# Side-chain replacements in a nanobody against archaeal elongation factor 1-beta

The target was elongation factor 1-beta from Archaea.

Target sequence: MAEVLLTLKIMPASADSDLEVISEGLKSIYSGRFNSVQKEPIGFGIVALKVGFVVTEEEGASERLEEEIKKIEGVGEVEVTASHRLI

Starting nanobody, numbered sequentially rather than by an antibody scheme: QVQLQESGGGLVQPGGSLRLSCIASGRTDIIGMIGWFRQVPGKERTFVSGIVLSNDRTYYVNSVKGRFTISRDRAKNTVYLQMNSLKPEDTAVYYCAAVDKSDTKYYWGQGTQVTVSS

Folding the sequences together gives this model.
Amino acid sequence: MAEVLLTLKIMPASADSDLEVISEGLKSIYSGRFNSVQKEPIGFGIVALKVGFVVTEEEGASERLEEEIKKIEGVGEVEVTASHRLI
Amino acid sequence: QVQLQESGGGLVQPGGSLRLSCIASGRTDIIGMIGWFRQVPGKERTFVSGIVLSNDRTYYVNSVKGRFTISRDRAKNTVYLQMNSLKPEDTAVYYCAAVDKSDTKYYWGQGTQVTVSS
């Protein structure tokens, strides 16, 4: 099956959310393979994460990944922002 | 240049409510986030709540979550902080703050006193 690189934006749930806890949780995700993480400041010291995950190209793959990521402590919102098929 | 003017502070009993207002003027197009900080004498200013202007996402420090609500009126360039279930530990000078889209330059109002006491 083909693989897809999904780019997601992860917004913290609160100003007190621990980005390291979120980052460690991302590495334990089952629904896809962790690829990358980059910090994006959004204001007042609050930082979002731009993350890459590889998933199998199949129906519902991104939804399962988003749901699992949302369960990580400190995650507020998750949005898929880009999708690239891998050869 | 951004100018911020707060209003709405005052004295209130524990359990009471206040609404703070902040009017932004000047180069408001450069602002990424507007919010509120508070300062108790002898301590540094600490973040209370903010709203991201591009998508209206809101953030709160944990101690005010569920009690305070930040909102805005785009037509009036005004940001509000509704403060409910106020506690004595909420007593502080509240400052409206704005930060540019890269989180590098801050703009501040003069502050408004909020006092919660029986």

Every structure and binding outcome described here was computed, not measured.

## 1. I34M and D103R

The first mutant carried I34M in CDR1 and D103R in CDR3. In the starting nanobody, Ile34 grazed target Phe44, and Asp103 rested against target Pro41.

With both replacements in the sequence, predicted affinity was about unchanged, so the starting design remained the running best. Met34 still only grazed Phe44, while Arg103 lay against target Ile42 and hydrogen-bonded to its backbone. Changes elsewhere may have offset that bond: binder Arg57 came near the like-charged target Lys9, and binder Asn62 lost a hydrogen bond to target Asp16.

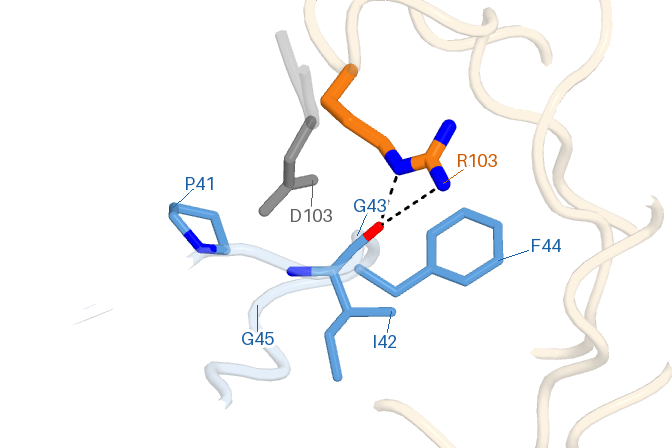
D103R, with the old side chain in gray, the new one in orange and target residues Pro41 to Gly45 in blue. The close-ups each come from a single predicted structure, whose polar contacts are dashed; a bond that most other predictions lack is treated as absent in the text.

## 2. G35I and Y106F

This mutant combined G35I in CDR1 with Y106F in CDR3. Gly35 had barely reached target Phe44, whereas Tyr106 had packed against it.

The mutant's predicted affinity sank far below that of the running best, and it was set aside. No reliable bound structure emerged. Glycine has no side chain, so isoleucine may have filled space needed by Phe44, although the loss of the tyrosine hydroxyl was not tested separately.

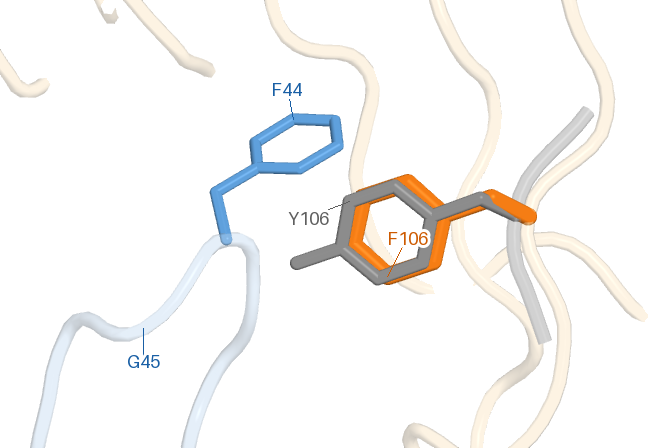
Y106F beside target Phe44 and Gly45, with the mutant laid onto the earlier design's pose.

## 3. D103H

The single replacement D103H exchanged the binder aspartate that touched target Pro41 for histidine.

For predicted binding, D103H was beneficial, and this mutant became the running best. His103 lay against target Pro41 and Ile42 and hydrogen-bonded to the backbone of both, while binder Met33 gained contact with Ile42. A compact ring that can both pack and donate a hydrogen bond probably suited this stretch of strand better than a negative aspartate or a long, flexible arginine.

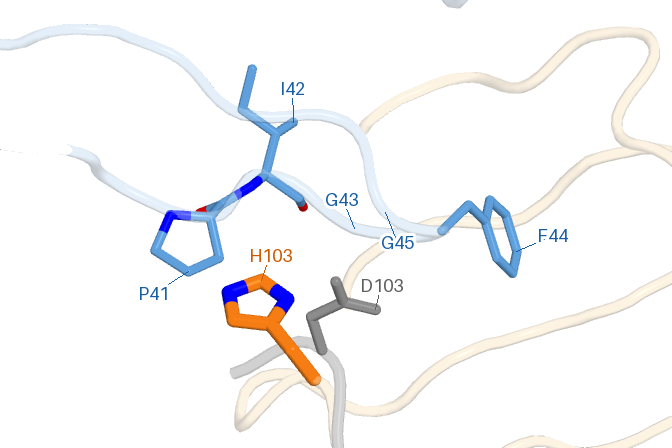
D103H alongside target residues Pro41 to Gly45.

## 4. R57K and A97Y

Next came R57K in CDR2 with A97Y in CDR3. Arg57 had leaned on target Met11 and formed salt bridges with target Glu77 and Glu79, and Ala97 had touched target Phe44.

The model suggested that this pair severely hindered recognition of the target, and neither replacement was kept. The nanobody could not be placed with confidence. Tyrosine may have been too large beside Phe44, or lysine, despite keeping the charge, may have lacked arginine's reach and broad hydrogen-bonding tip.

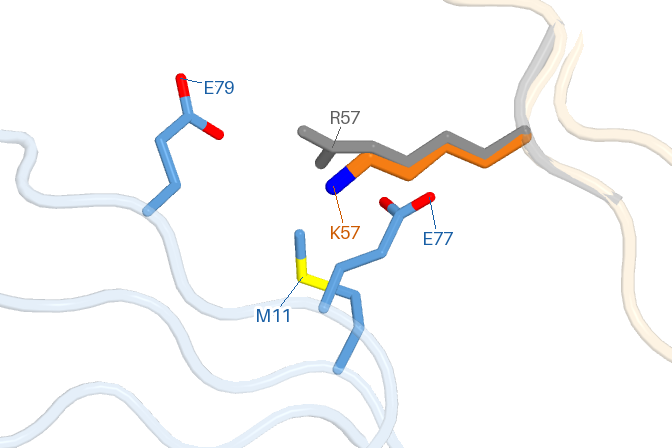
R57K near target Met11, Glu77 and Glu79, with the mutant superimposed on the earlier design's pose.

## 5. Y59F and V99L

Y59F removed a hydroxyl from CDR2, and V99L lengthened a CDR3 side chain. Tyr59 had contacted target Pro12, Ile42 and Ile46, and Val99 had contacted target Phe44.

When both went into the binder, predicted affinity rose, making this mutant the running best. Phe59 kept the tyrosine's partners and added target Met11, while Leu99 reached target Gly43 as well as Phe44. Binder His103 lost its hold on target Pro41. Fuller nonpolar packing probably outweighed that loss, though neither replacement could be credited alone.

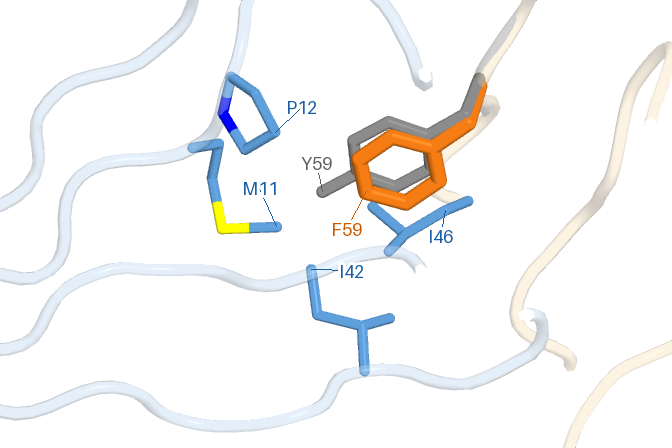
Y59F among target Met11, Pro12, Ile42 and Ile46.

## 6. R57Y and F59Y

R57Y and F59Y put tyrosines into CDR2. Arg57 had touched target Met11 and paired with target Glu77, and Phe59 had covered target Met11, Pro12, Ile42 and Ile46.

Taken together, the replacements appeared to disfavor modelled binding strongly, and they were dropped. Tyr57 lay against target Gly76 and made no salt bridge. Tyr59 exchanged Ile42 for target Ser14, and binder His103 lost its hydrogen bond to the Ile42 backbone. Removing the charge opposite Glu77 was a plausible contributor.

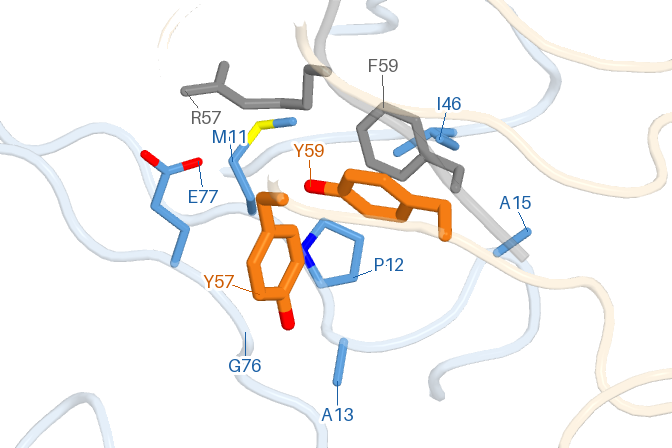
F59Y and R57Y with target residues including Met11, Pro12, Ile46, Gly76 and Glu77.

## 7. M33F and V52I

This mutant joined M33F in CDR1 to V52I in CDR2. Met33 had rested on target Gly43 and Phe44, while Val52 had only brushed target Ile42.

Once these were in the sequence, expected affinity was far lower, and the running best stood. The prediction gave no trustworthy arrangement of the two proteins. Both replacements added bulk, so crowding was a reasonable guess: a rigid phenyl ring cannot bend around a neighbor as methionine can.

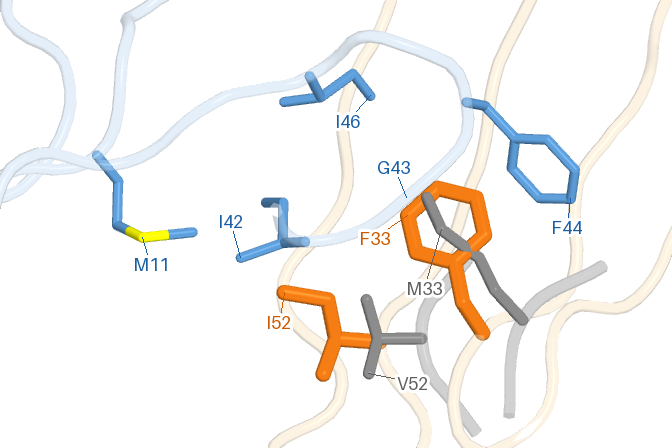
M33F and V52I with target Met11, Ile42, Gly43, Phe44 and Ile46.

## 8. G35R and L99F

G35R and L99F both altered positions near target Phe44. Gly35 had made only glancing contact with it, and Leu99 had packed against it and target Gly43.

This mutant's computed affinity fell far below that of the running best, so it was discarded. No dependable complex was obtained. Arginine may have forced bulk and charge into the nonpolar space around Phe44, and the new ring at binder position 99 may also have been too wide.

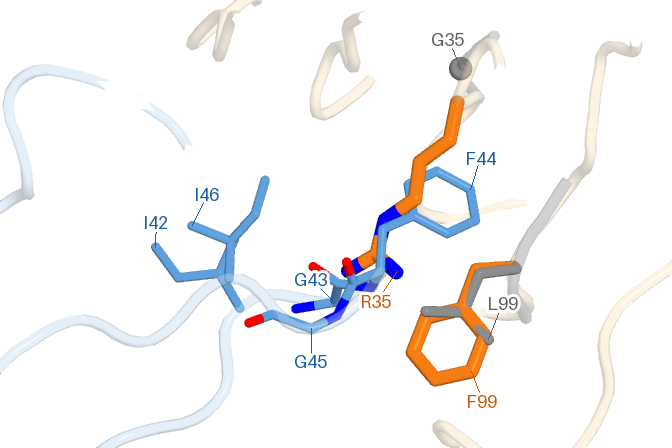
L99F and G35R near target residues Ile42 to Ile46, with the mutant laid onto the earlier design's pose.

## 9. R57S and L99K

R57S and L99K in effect moved a positive charge from CDR2 to CDR3. Arg57 had engaged target Met11 and Glu77, and Leu99 had met target Gly43 and Phe44.

For predicted binding, the combination was very harmful, and it was not carried forward. Its position on the target remained uncertain. Serine could not replace the salt bridge, and lysine would bring a charge beside a hydrophobic ring, so either might have been responsible.

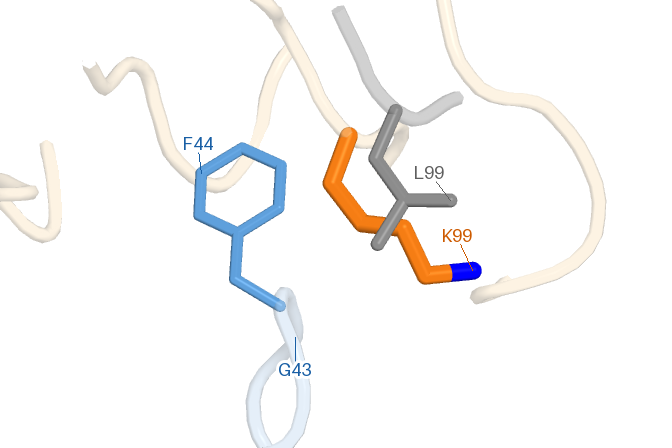
L99K beside target Gly43 and Phe44.

## 10. M33V and I34W

M33V and I34W changed adjacent CDR1 residues. Met33 had spanned target Gly43 and Phe44, while Ile34 had scarcely touched Phe44.

The model suggested that the pair greatly hindered recognition, leaving the running best in place. Val33 kept Phe44 but lost Gly43, and Trp34 still only skimmed Phe44. Binder Val61 lost its packing with target Asp16, and binder Asn62 lost a hydrogen bond to it. The nanobody may have settled less snugly, at a cost that a new salt bridge from its Arg57 to target Glu79 did not repay.

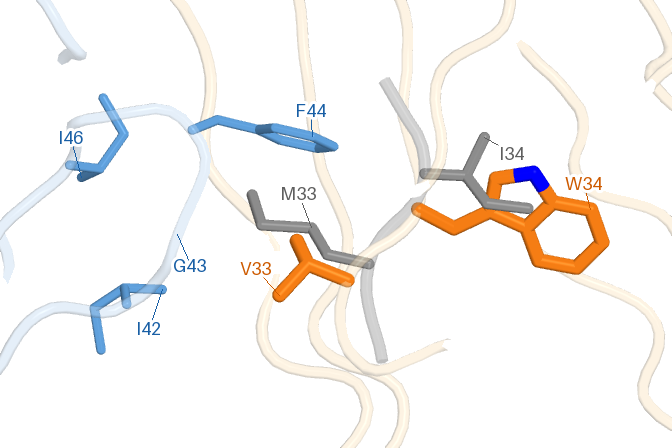
M33V and I34W with target Ile42, Gly43, Phe44 and Ile46.

## 11. F59W and S102G

Here F59W in CDR2 accompanied S102G in CDR3. Phe59 had lain against target Met11, Pro12, Ile42 and Ile46, whereas Ser102 had no consistent target partner.

With these in the binder, predicted affinity rose, and the mutant became the running best. Trp59 retained those contacts and extended to target Ser14 and Ala15. Binder Lys65 gained packing and a hydrogen bond with Ser14, and binder His103 touched target Pro41 again. The broader indole ring probably covered this patch more completely. Gly102 made no steady contact, but an effect on loop shape could not be excluded.

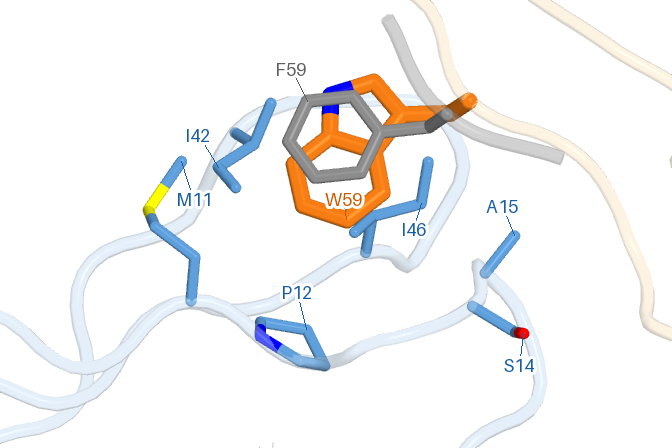
F59W among target Met11, Pro12, Ser14, Ala15, Ile42 and Ile46.

## 12. Y106I

Y106I put a branched aliphatic side chain in place of the CDR3 tyrosine that adjoined target Phe44.

Taken on its own, Y106I appeared roughly neutral for predicted binding, and the running best kept tyrosine. Ile106 still packed against Phe44. This suggested that the position needed nonpolar contact more than it needed an aromatic ring or a hydroxyl.

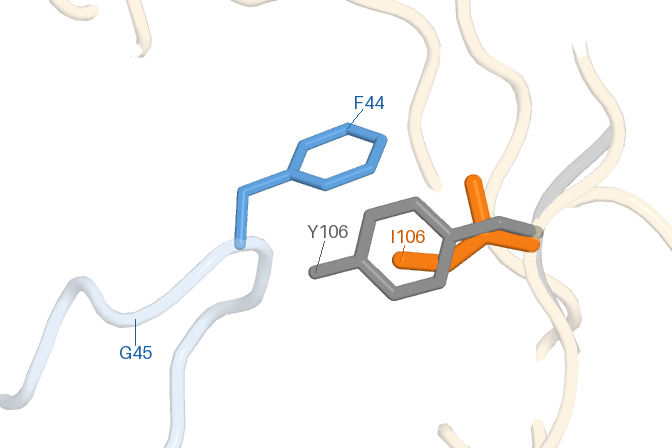
Y106I beside target Phe44 and Gly45.

## 13. G35I and W59F

This mutant paired G35I with W59F. Gly35 had been just within reach of target Phe44, and Trp59 had covered target Met11, Pro12, Ser14, Ala15, Ile42 and Ile46.

Once both were present, predicted affinity was much lower, and neither was retained. No convincing binding geometry was found. Phe59 had been compatible with a defined complex earlier, whereas every mutant that enlarged Gly35 lacked one. That pointed toward crowding of Phe44, although position 35 was never changed alone.

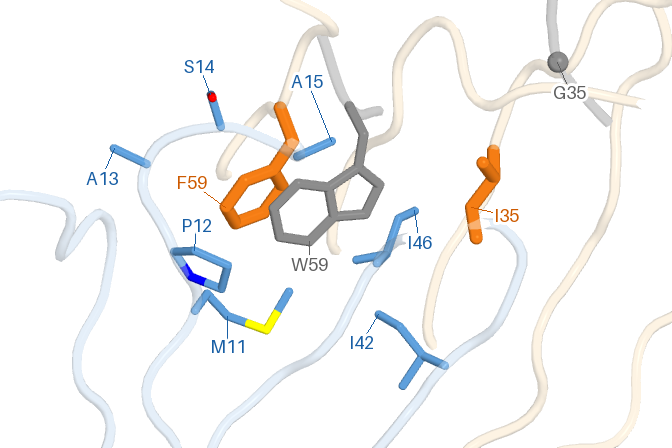
W59F and G35I with target residues Met11 to Ala15, Ile42 and Ile46.

## 14. M33Y and W59F

M33Y was combined with W59F. Met33 had contacted target Gly43 and Phe44, and Trp59 had stretched from target Ile42 and Ile46 to the target loop bearing Ser14 and Ala15.

The mutant's expected affinity dropped far below that of the running best, which was retained. Tyr33 kept the methionine's partners and added Ile42, but Phe59 lost Ser14 and Ala15, and binder Lys65 let go of Ser14. Weaker coverage of that loop probably contributed, and the rigid Tyr33 may have fitted poorly despite its added contact.

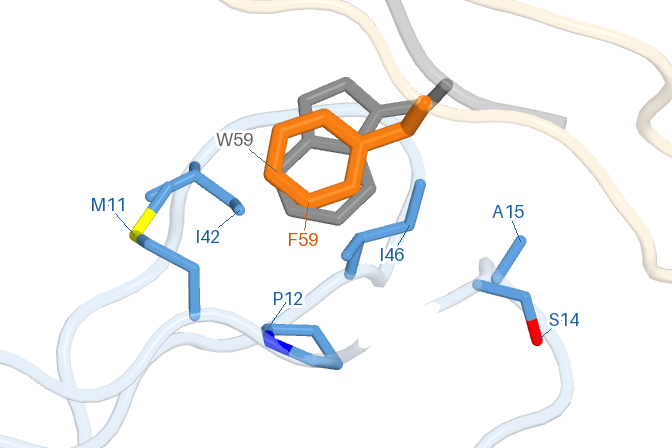
W59F with target Met11, Pro12, Ser14, Ala15, Ile42 and Ile46.

## 15. W59Y and L99I

W59Y changed the ring lying between the target's Met11 to Ala15 segment and its Ile42 and Ile46. L99I reshaped the side chain that met target Gly43 and Phe44.

For modelled binding, these replacements were strongly detrimental, and both were left behind. Tyr59 held only target Pro12, Ile42 and Ile46, Ile99 lost Gly43, and binder Lys65 lost target Ser14. Binder Met33 gained Ile42 and binder Arg57 paired with target Glu79, but these gains apparently could not make up for the smaller ring and isoleucine's branching nearer the backbone.

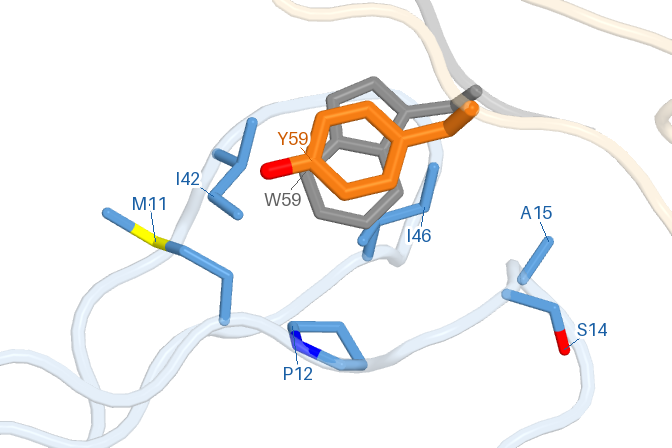
W59Y with target Met11, Pro12, Ser14, Ala15, Ile42 and Ile46.

## 16. M33F and A97L

M33F and A97L replaced binder residues that both touched target Phe44, with Met33 also touching target Gly43.

The model indicated that recognition was badly impaired, so the running best was unchanged. It offered no reliable complex to inspect. As with the earlier mutants containing Phe33 or Tyr97, extra bulk may have narrowed the space for Phe44, but the two effects could not be separated.

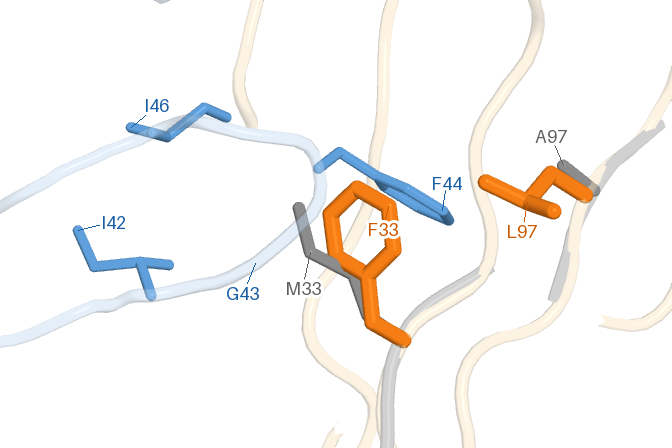
M33F and A97L near target Ile42, Gly43, Phe44 and Ile46, with the mutant superimposed on the earlier design's pose.

## 17. W59V

W59V substituted valine for the CDR2 tryptophan that touched target Met11, Pro12, Ser14, Ala15, Ile42 and Ile46.

When W59V went into the binder, predicted affinity fell sharply, and tryptophan was kept. Val59 reached only Ser14, Ala15 and Ile46. Binder Lys65 also lost Ser14, and binder Val61 lost target Asp16. This single replacement isolated the importance of position 59, where valine was probably too small to bridge the patch and support neighboring contacts.

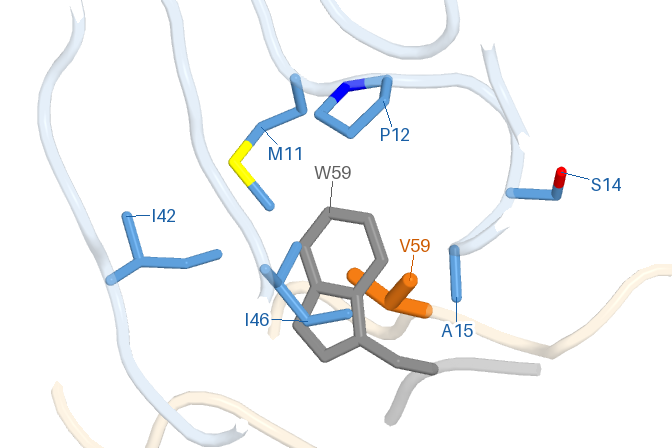
W59V with target Met11, Pro12, Ser14, Ala15, Ile42 and Ile46.

## The overall best design and what the target wanted

The best design was mutant 11, which differed from the start by Y59W, V99L, S102G and D103H. Its predicted binding was far better than that of the starting nanobody, and its interface was modelled with confidence.

Final sequence: QVQLQESGGGLVQPGGSLRLSCIASGRTDIIGMIGWFRQVPGKERTFVSGIVLSNDRTWYVNSVKGRFTISRDRAKNTVYLQMNSLKPEDTAVYYCAALDKGHTKYYWGQGTQVTVSS

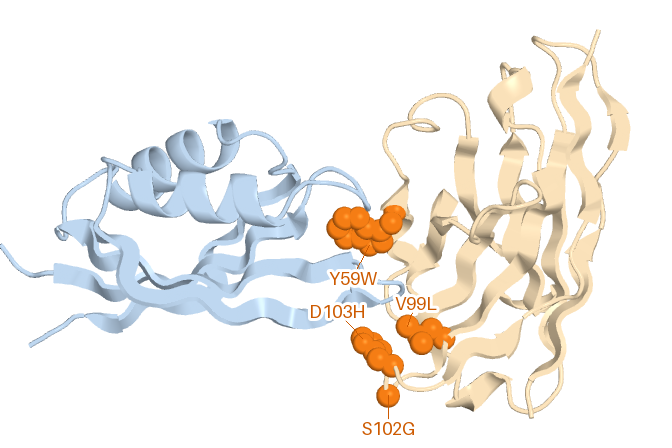
The whole final complex, with the target in pale blue, the binder in pale orange and side chains that differ from the start as orange spheres.

The predictions favored a nonpolar enclosure for target Phe44, lined by binder Met33, Phe37, Phe47, Ala97, Leu99 and Tyr106. The preferred arrangement kept positions 35 and 97 small, with flexible methionine at 33 and leucine at 99, while position 106 accepted either tyrosine or isoleucine.

They also favored a broad aromatic side chain at binder position 59, where tryptophan linked target Met11, Pro12, Ser14 and Ala15 with target Ile42 and Ile46. Around these patches, binder Arg57 supplied a positive charge opposite target Glu77, and binder His103 set a compact ring against target Pro41 and Ile42. The binder's framework residues Tyr60, Val61, Asn62 and Lys65 held the target's Ala13 to Asp16 loop through hydrogen bonds and packing.

The clearest thing to avoid in the binder was a small side chain at position 59. On the less certain evidence of paired replacements, the predictions also disfavored replacing Arg57, adding bulk at 35 or 97, placing aromatic or beta-branched residues at 33 or 99, and bringing charge next to target Phe44.